# Mutating a minibinder against a HigA family antidote protein

A tyrosine on one of the target's helices stands out in this site, amid nonpolar side chains and loops bearing arginine and aspartate. The target is a bacterial addiction module antidote protein of the HigA family, and the binder is a 67-residue minibinder with two helices joined by a loop. All structures and binding outcomes here are computed predictions, and none comes from an experiment.

Target sequence: MKKNRENQDSGNDRRPRHPGEVLKSVYLEPLGITQQDLADHLGITRVRINEVVLGKRAITHDTAIRLARFFDTTVEYWLGMQSDISLWEAKKNNEEEYRKIIPFKDIIKNKQ

Starting binder: SNDSPLVQQLRKDIRAQKLSIAATKKLLAEMETSGDYSEAMIRATRLVLRKFKATKRELQRALRANA

In silico complex, binder last:
């Protein structure tokens, strides 16, 4: 039937890439940098790097600054990716709860 | 190969840049079609791509000068 075409047009169901996936696929694998090498250069633990790469740990401001300096990126590159996935996850996990919030303008209109 | 250690390292480094370029192009294409990324994020990713390409060009010039 026609539902597949409507779903194809939505476009917003796709999960953004976790910055740890980008760290791995754009930097570590191509450049031959191990997680231990990166940890040593950044001055943070390999466990923390591993958790970021696996998507189990968010990139903090501190980690974003260290990555930006080491890889010559903007800080916003890392923080922006983290923000995009965190926002997507919040919306996906709590959509019903957010929908219950009545916009202030609609509260005022109903008091008329 | 008869390549010097310097030339061998340059070839390896160029290959690494090509892989990072390909991964970044794929990421950028996903961002541009997804609608889930801000314009600022897309611009930041284009800058990353430009920097990888610039590094590759510098390495290629060094290779030509030494090979």
């Amino acid at each position: 039937m026609k539902k597949n075409r409507e779903n194809q047009d939505s476009g917003n169901d796709r999960r953004p890439r976790h910055p740890g996936e980008v760290l791995k696929s754009v930097y570590l694998e191509p450049l031959g940098i191990t997680q231990q090498d990166l940890a040593d250069h950044l001055g943070i633990t390999r466990v923390r790097i591993n958790e970021v790469v696996l998507g189990k740990r968010a990139i903090t401001h501190d980690t974003a600054i260290r990555l930006a300096r080491f890889f010559d990126t903007t800080v916003e590159y890392w923080l922006g990716m983290q923000s995009d996935i965190s926002l997507w996850e919040a919306k996906k996990n709590n959509e019903e709860e957010y929908r219950k919030i009545i916009p202030f303008k609609d509260i005022i209109k109903n008091k008329q | 190969s008869n390549d010097s250690p310097l030339v061998q390292q340059l070839r390896k480094d160029i290959r690494a840049q090509k892989l990072s370029i390909a991964a970044t192009k794929k990421l950028l294409a996903e961002m541009e079609t997804s609608g889930d990324y801000s314009e600022a994020m897309i611009r930041a990713t284009r800058l990353v791509l430009r920097k990888f390409k610039a590094t590759k060009r510098e390495l290629q010039r060094a290779l030509r000068a030494n090979a």

Each step mutates the template, meaning the best binder so far, and is compared with it. The starting binder is the first template.

1. What do Leu19Ala in helix 1 and Lys51His in helix 2 do together? The variant ranks far worse, and the template stays. Ala19 still touches target Pro30, with less side chain to offer. His51 rests against target Asp72 but lacks the lysine's salt bridge and its hydrogen bond to that residue's backbone. Either mutation, or both, could be responsible.

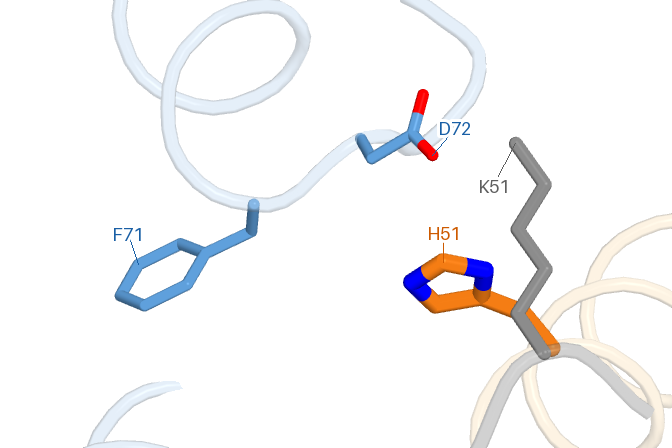
Lys51His is shown near target Phe71 and Asp72, with the old side chain gray, the new one orange and the target's residues blue. In every panel, a dashed line is a polar contact in that particular model; the text counts only contacts that most of the models share.

2. How does the binder fare with Ala23Leu in helix 1 and Tyr37Ile in the loop? It is predicted to bind far more weakly, so neither is kept. In the template, Ala23 lies against target Val26, while Tyr37 meets target Pro16 and hydrogen-bonds to the backbone of Arg17. Leucine may crowd the interface and isoleucine has no hydroxyl, but the variant cannot be placed reliably enough to check either idea.

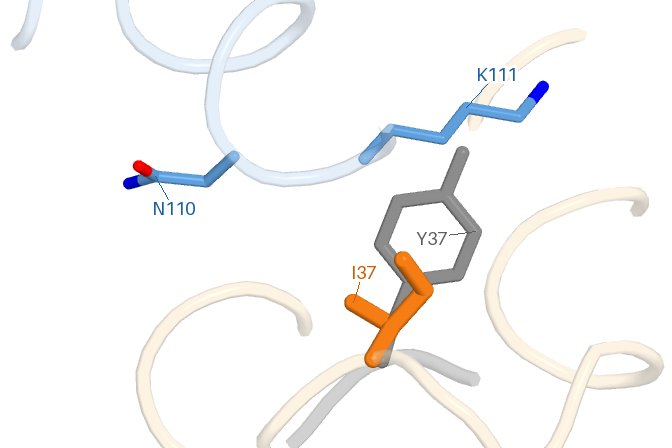
Tyr37Ile is shown with target Asn110 and Lys111, the old binder laid onto the new pose.

3. What follows from Asp36Asn in the loop? This mutation is predicted to improve binding and enters the template. Asp36 only grazes target Asn12, Arg14 and Asp84, whereas Asn36 hydrogen-bonds to the backbone of Arg14 and settles against Pro16 and Trp88. An amide can donate a hydrogen bond, but the benefit may come simply from removing a negative charge near target Asp84.

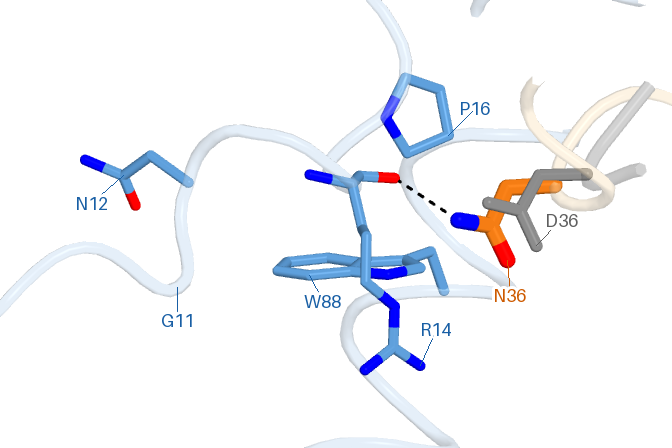
Asp36Asn appears among target Gly11, Asn12, Arg14, Pro16 and Trp88.

4. What happens when Lys26Gln in helix 1 accompanies Lys51Asn? The ranking hardly moves, and the template stands. Gln26 removes a positive charge beside target Arg17, while Asn51 gives up the salt bridge and backbone hydrogen bond to target Asp72. A gain may offset a loss, or neither may matter much.

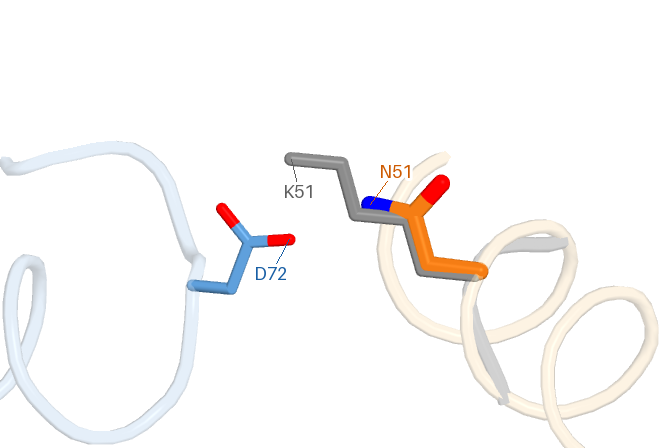
Lys51Asn is drawn with target Asp72.

5. How do Tyr37Val in the loop and Ala44Lys in helix 2 compare with the template? The pair is expected to hurt greatly and is dropped. Valine cannot reproduce the tyrosine's hydrogen bond to target Arg17, and lysine puts a long, charged chain where alanine meets target Tyr77. Both are plausible costs, though the modelled complex is too uncertain to show the new contacts.

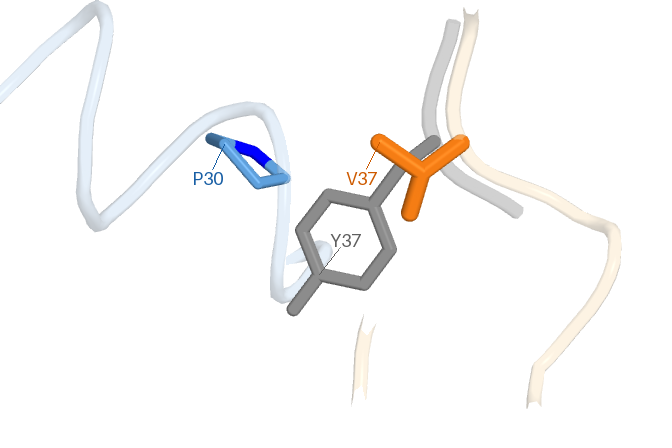
Tyr37Val is shown with target Pro30, the old binder overlaid on the new pose.

6. What comes of pairing Ser20Tyr in helix 1 with Lys51His? Predicted binding is far weaker, leaving the template as it is. Ser20 and Lys51 hydrogen-bond to the target backbone at Val26 and Asp72, respectively, and their replacements have no dependable placement. Both variants carrying His51 rank poorly, but each has a second mutation, so histidine cannot be singled out.

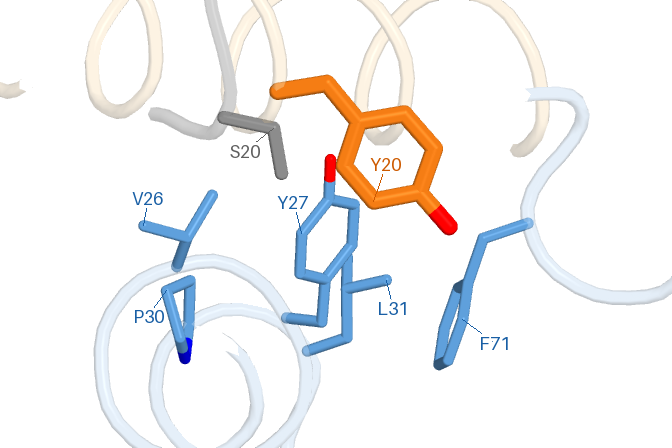
Ser20Tyr appears with target Val26, Tyr27, Pro30, Leu31 and Phe71.

7. What does Lys26Trp do in helix 1? It leaves predicted binding about the same and is not adopted. The positive charge near target Arg17 disappears, but the tryptophan finds no lasting partner. That repulsion therefore seems minor, which in turn suggests that losing the Lys51 salt bridge in step 4 costs little.

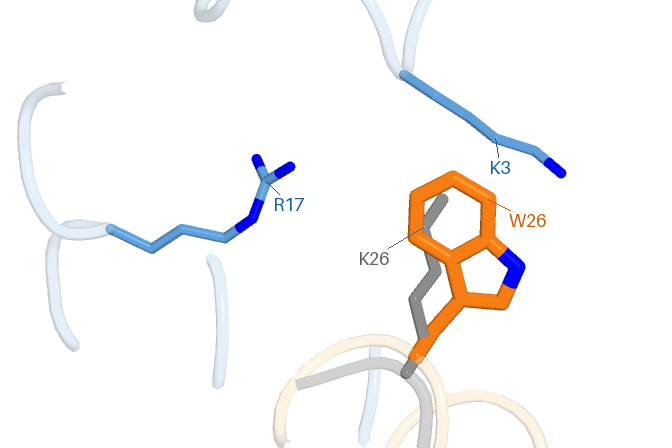
Lys26Trp is drawn with target Lys3 and Arg17.

8. Where does Asn36Ser in the loop rank? It comes out about level with the template, which retains asparagine. Serine keeps the hydrogen bond to the backbone of target Arg14 and the contact with Pro16, but no longer lies against Trp88. Reaching that tryptophan appears to be optional.

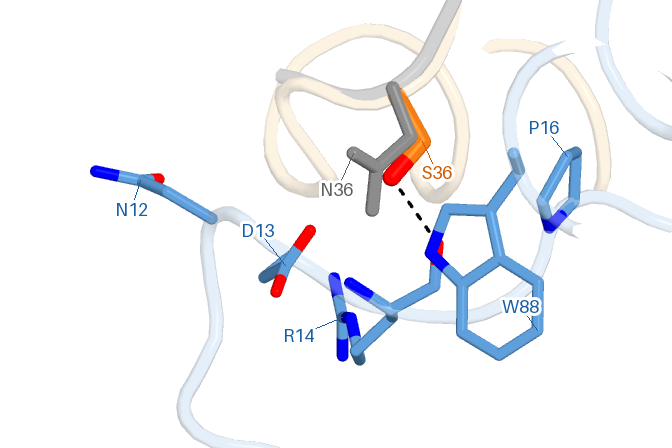
Asn36Ser is shown among target Asn12, Asp13, Arg14, Pro16 and Trp88.

9. What is the effect of Ser34Glu at the end of helix 1? Little change in binding is predicted, and Ser34 stays. The serine only brushes target Arg14, while glutamate lies along it and forms a salt bridge. Meanwhile, binder Asn36 loses its packing against target Pro16 and Trp88. The changes may cancel, or the new charge pair may be worth little in competition with water.

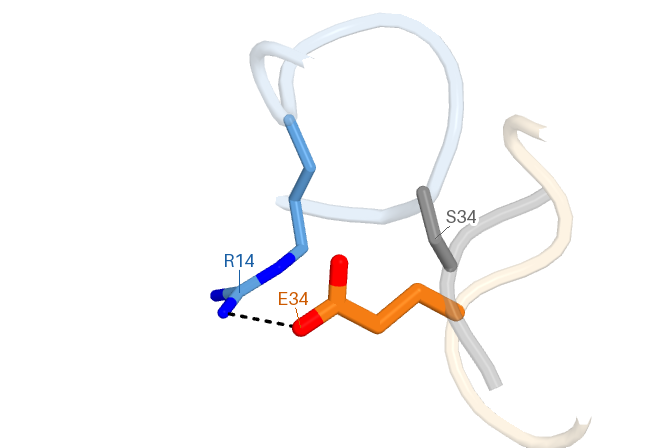
Ser34Glu appears beside target Arg14.

10. How does the loop respond to Tyr37Phe? The mutation is predicted to impair binding severely, so tyrosine remains. Phenylalanine still meets target Pro16 and Asp84, but without the hydroxyl it makes no hydrogen bond to the backbone of Arg17. Binder Leu27 also loses contact with target Arg17, and binder Asn36 loses its hold on Arg14 and Pro16. The hydroxyl probably anchors the binder's loop and helps position its neighbours.

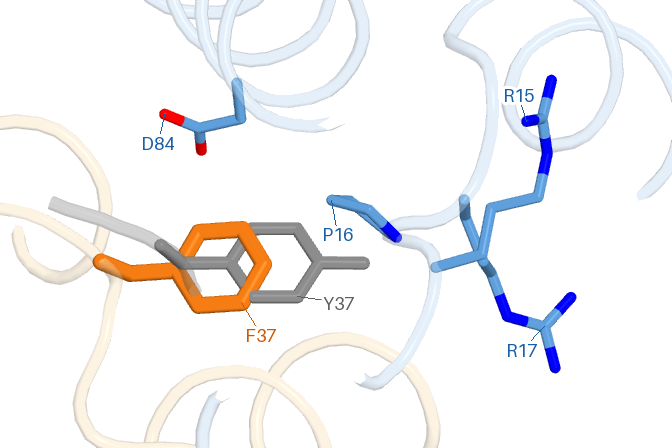
Tyr37Phe is drawn with target Arg15, Pro16, Arg17 and Asp84.

11. What does Ala16Val bring to helix 1? The variant ranks far worse and is set aside. Alanine touches target Leu31, and valine reaches both Leu31 and Pro30, so the contacts alone do not explain the drop. A side chain that branches next to the backbone may fit awkwardly here, and valine also favors a helix less than alanine does.

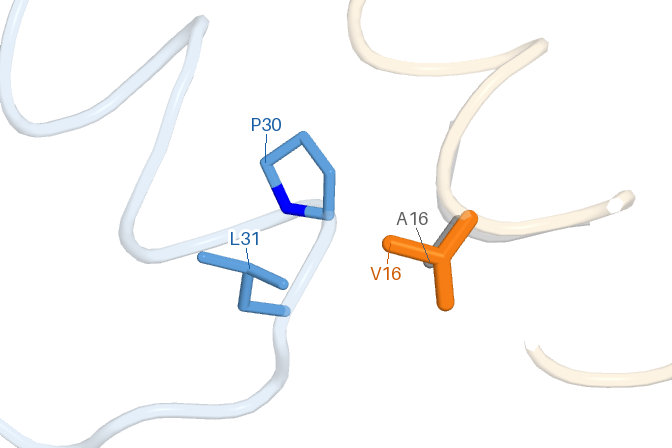
Ala16Val is shown with target Pro30 and Leu31.

12. What results from combining Ala16Gly with Ala44Met? This binder is predicted to bind more tightly and becomes the template. Gly16 makes only glancing contact with target Pro30 and Leu31, giving up the alanine's packing. Met44 keeps the contact with target Tyr77 and extends to Glu76. A flexible, nonpolar chain suits an aromatic neighbour, and less bulk at position 16 might ease the fit, but their contributions cannot be separated.

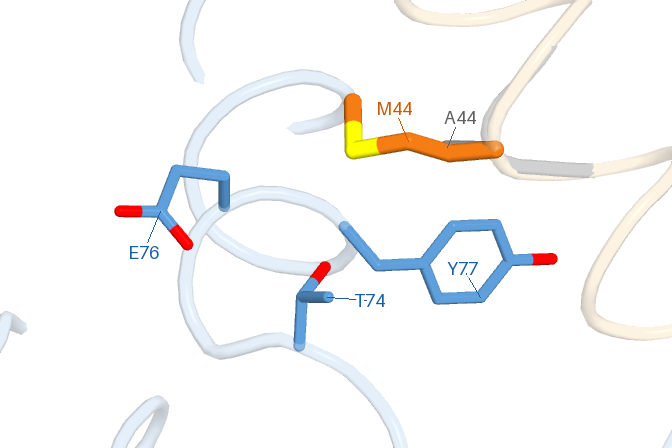
Ala44Met appears with target Thr74, Glu76 and Tyr77, the old binder laid onto the new pose.

13. How does Ser20Ala in helix 1 turn out? It ranks about the same, and the template keeps serine. The hydrogen bond to the backbone of target Val26 gives way to a nonpolar contact with Pro30. Either small side chain seems to serve at this position.

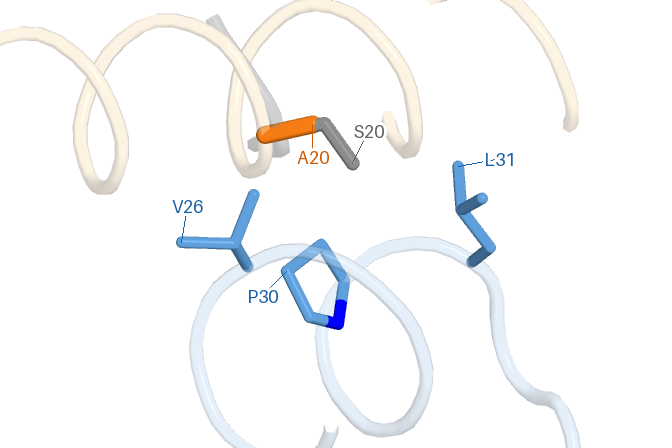
Ser20Ala is drawn with target Val26, Pro30 and Leu31.

14. What happens with Leu27Val in helix 1 and Met41His in helix 2? Together they are expected to hurt badly, and neither is carried forward. Val27 still touches target Arg17 but loses Val22. His41 keeps the methionine's contacts with target Tyr77, Gly80 and Met81 and adds a hydrogen bond to Asp84, which binder Tyr37 now touches too. Lost nonpolar packing or a poorly accommodated histidine ring could outweigh those additions.

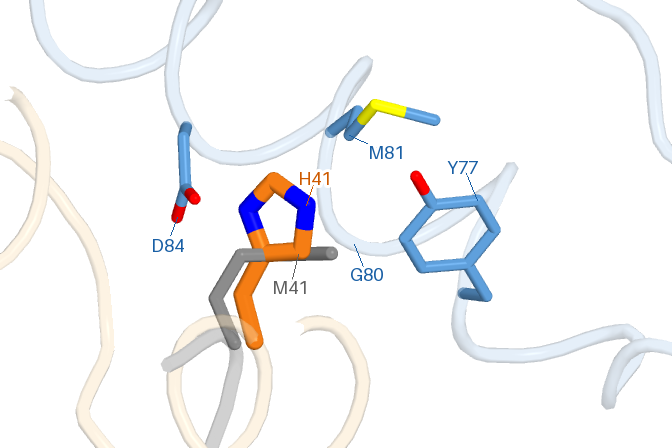
Met41His is shown among target Tyr77, Gly80, Met81 and Asp84.

15. What does Asn36Gly mean for the loop? Predicted binding is essentially unchanged, and Asn36 stays. In this template, asparagine hydrogen-bonds to the target backbone at Gly11 and Arg14 and rests against Asn12, Pro16 and Trp88, while glycine scarcely reaches the target. Since serine and glycine both match asparagine, the gain in step 3 most likely reflects removal of the aspartate.

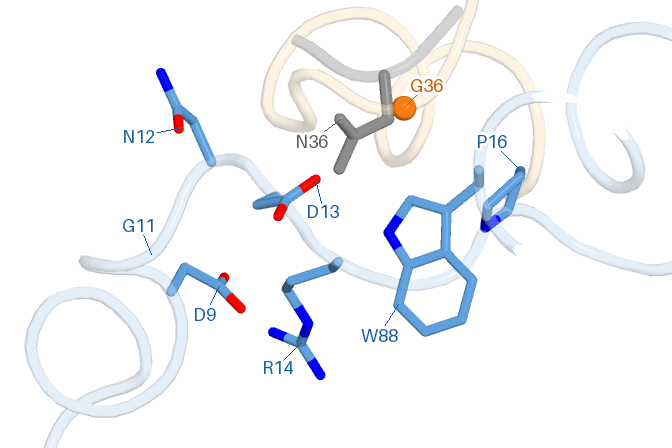
Asn36Gly appears with target Asp9, Gly11, Asn12, Asp13, Arg14, Pro16 and Trp88.

16. Where does Glu32Asn in helix 1 leave the binder? The ranking is much as before, so the template is retained. Neither side chain makes a persistent contact with the target, which probably explains why removing this charge matters so little.

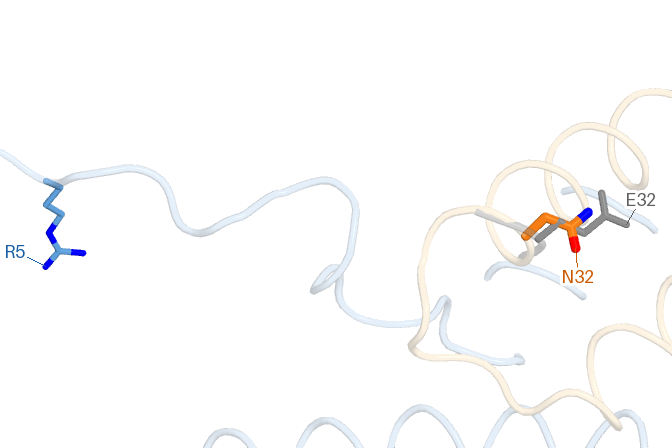
Glu32Asn is drawn with target Arg5.

17. How does Met41Thr in helix 2 fare? It ranks better and joins the template. Threonine gives up the methionine's contact with target Tyr77, stays against Met81, and hydrogen-bonds to Asp84 and the backbone of Gly80. Elsewhere, binder Glu30 gains packing against target Arg17, binder Met31 meets target Met81, and binder Ser38 hydrogen-bonds to target Asp84. His41 also bonds to Asp84, so threonine's advantage may lie in pairing polarity with a small size that lets its neighbours approach.

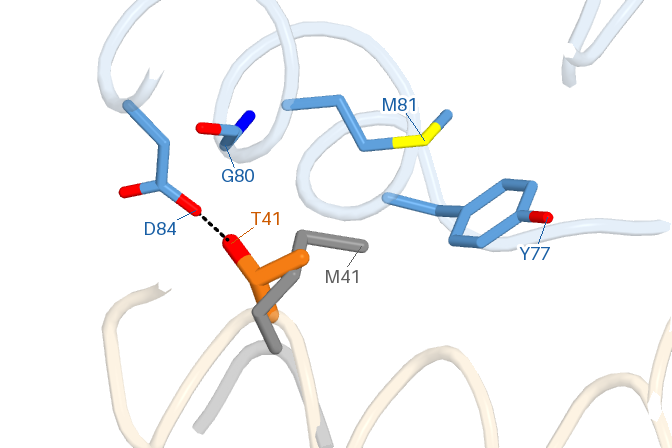
Met41Thr is shown with target Tyr77, Gly80, Met81 and Asp84.

The best design carries Ala16Gly, Asp36Asn, Met41Thr and Ala44Met. It ranks far better than the starting binder, and its interface is predicted with confidence.

Final binder: SNDSPLVQQLRKDIRGQKLSIAATKKLLAEMETSGNYSEATIRMTRLVLRKFKATKRELQRALRANA

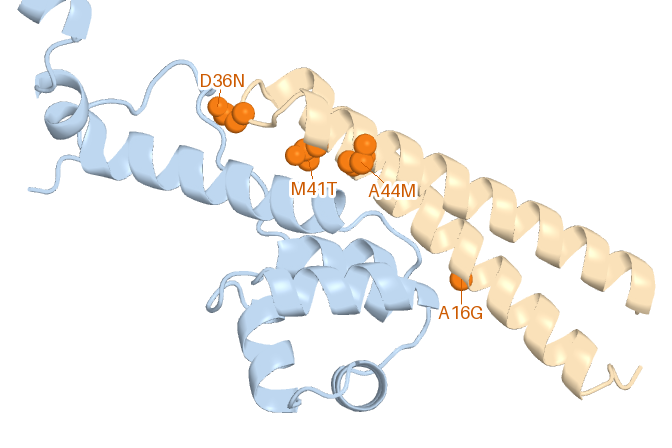
The whole final complex is shown with the target pale blue, the binder pale orange and the side chains that differ from the start as orange spheres.

In the binder's loop, the predictions favor tyrosine at position 37, with its ring against target Pro16 and its hydroxyl bonded to the backbone of Arg17. Position 36 does better with an uncharged residue than with aspartate. In helix 2, they favor a small, polar threonine at 41, which joins binder Ser38 in bonding to target Asp84. Methionine at 44, beside target Tyr77, is favored together with glycine at 16, although the evidence covers only the pair.

Nonpolar packing supplies much of the remaining modelled interface: binder Leu19, Ala23, Leu27 and Phe52 cover the target surface formed by Val22, Val26, Tyr27 and Pro30, while binder Met31 and Val48 meet target Met81 and Tyr77. None of these binder residues is varied alone, but the pairs that alter 19, 23 or 27 all rank far worse. The predictions argue most directly against removing the hydroxyl at 37, placing valine at 16 or leaving aspartate at 36, and they show little reward for the charge changes tried at 26, 32 and 34.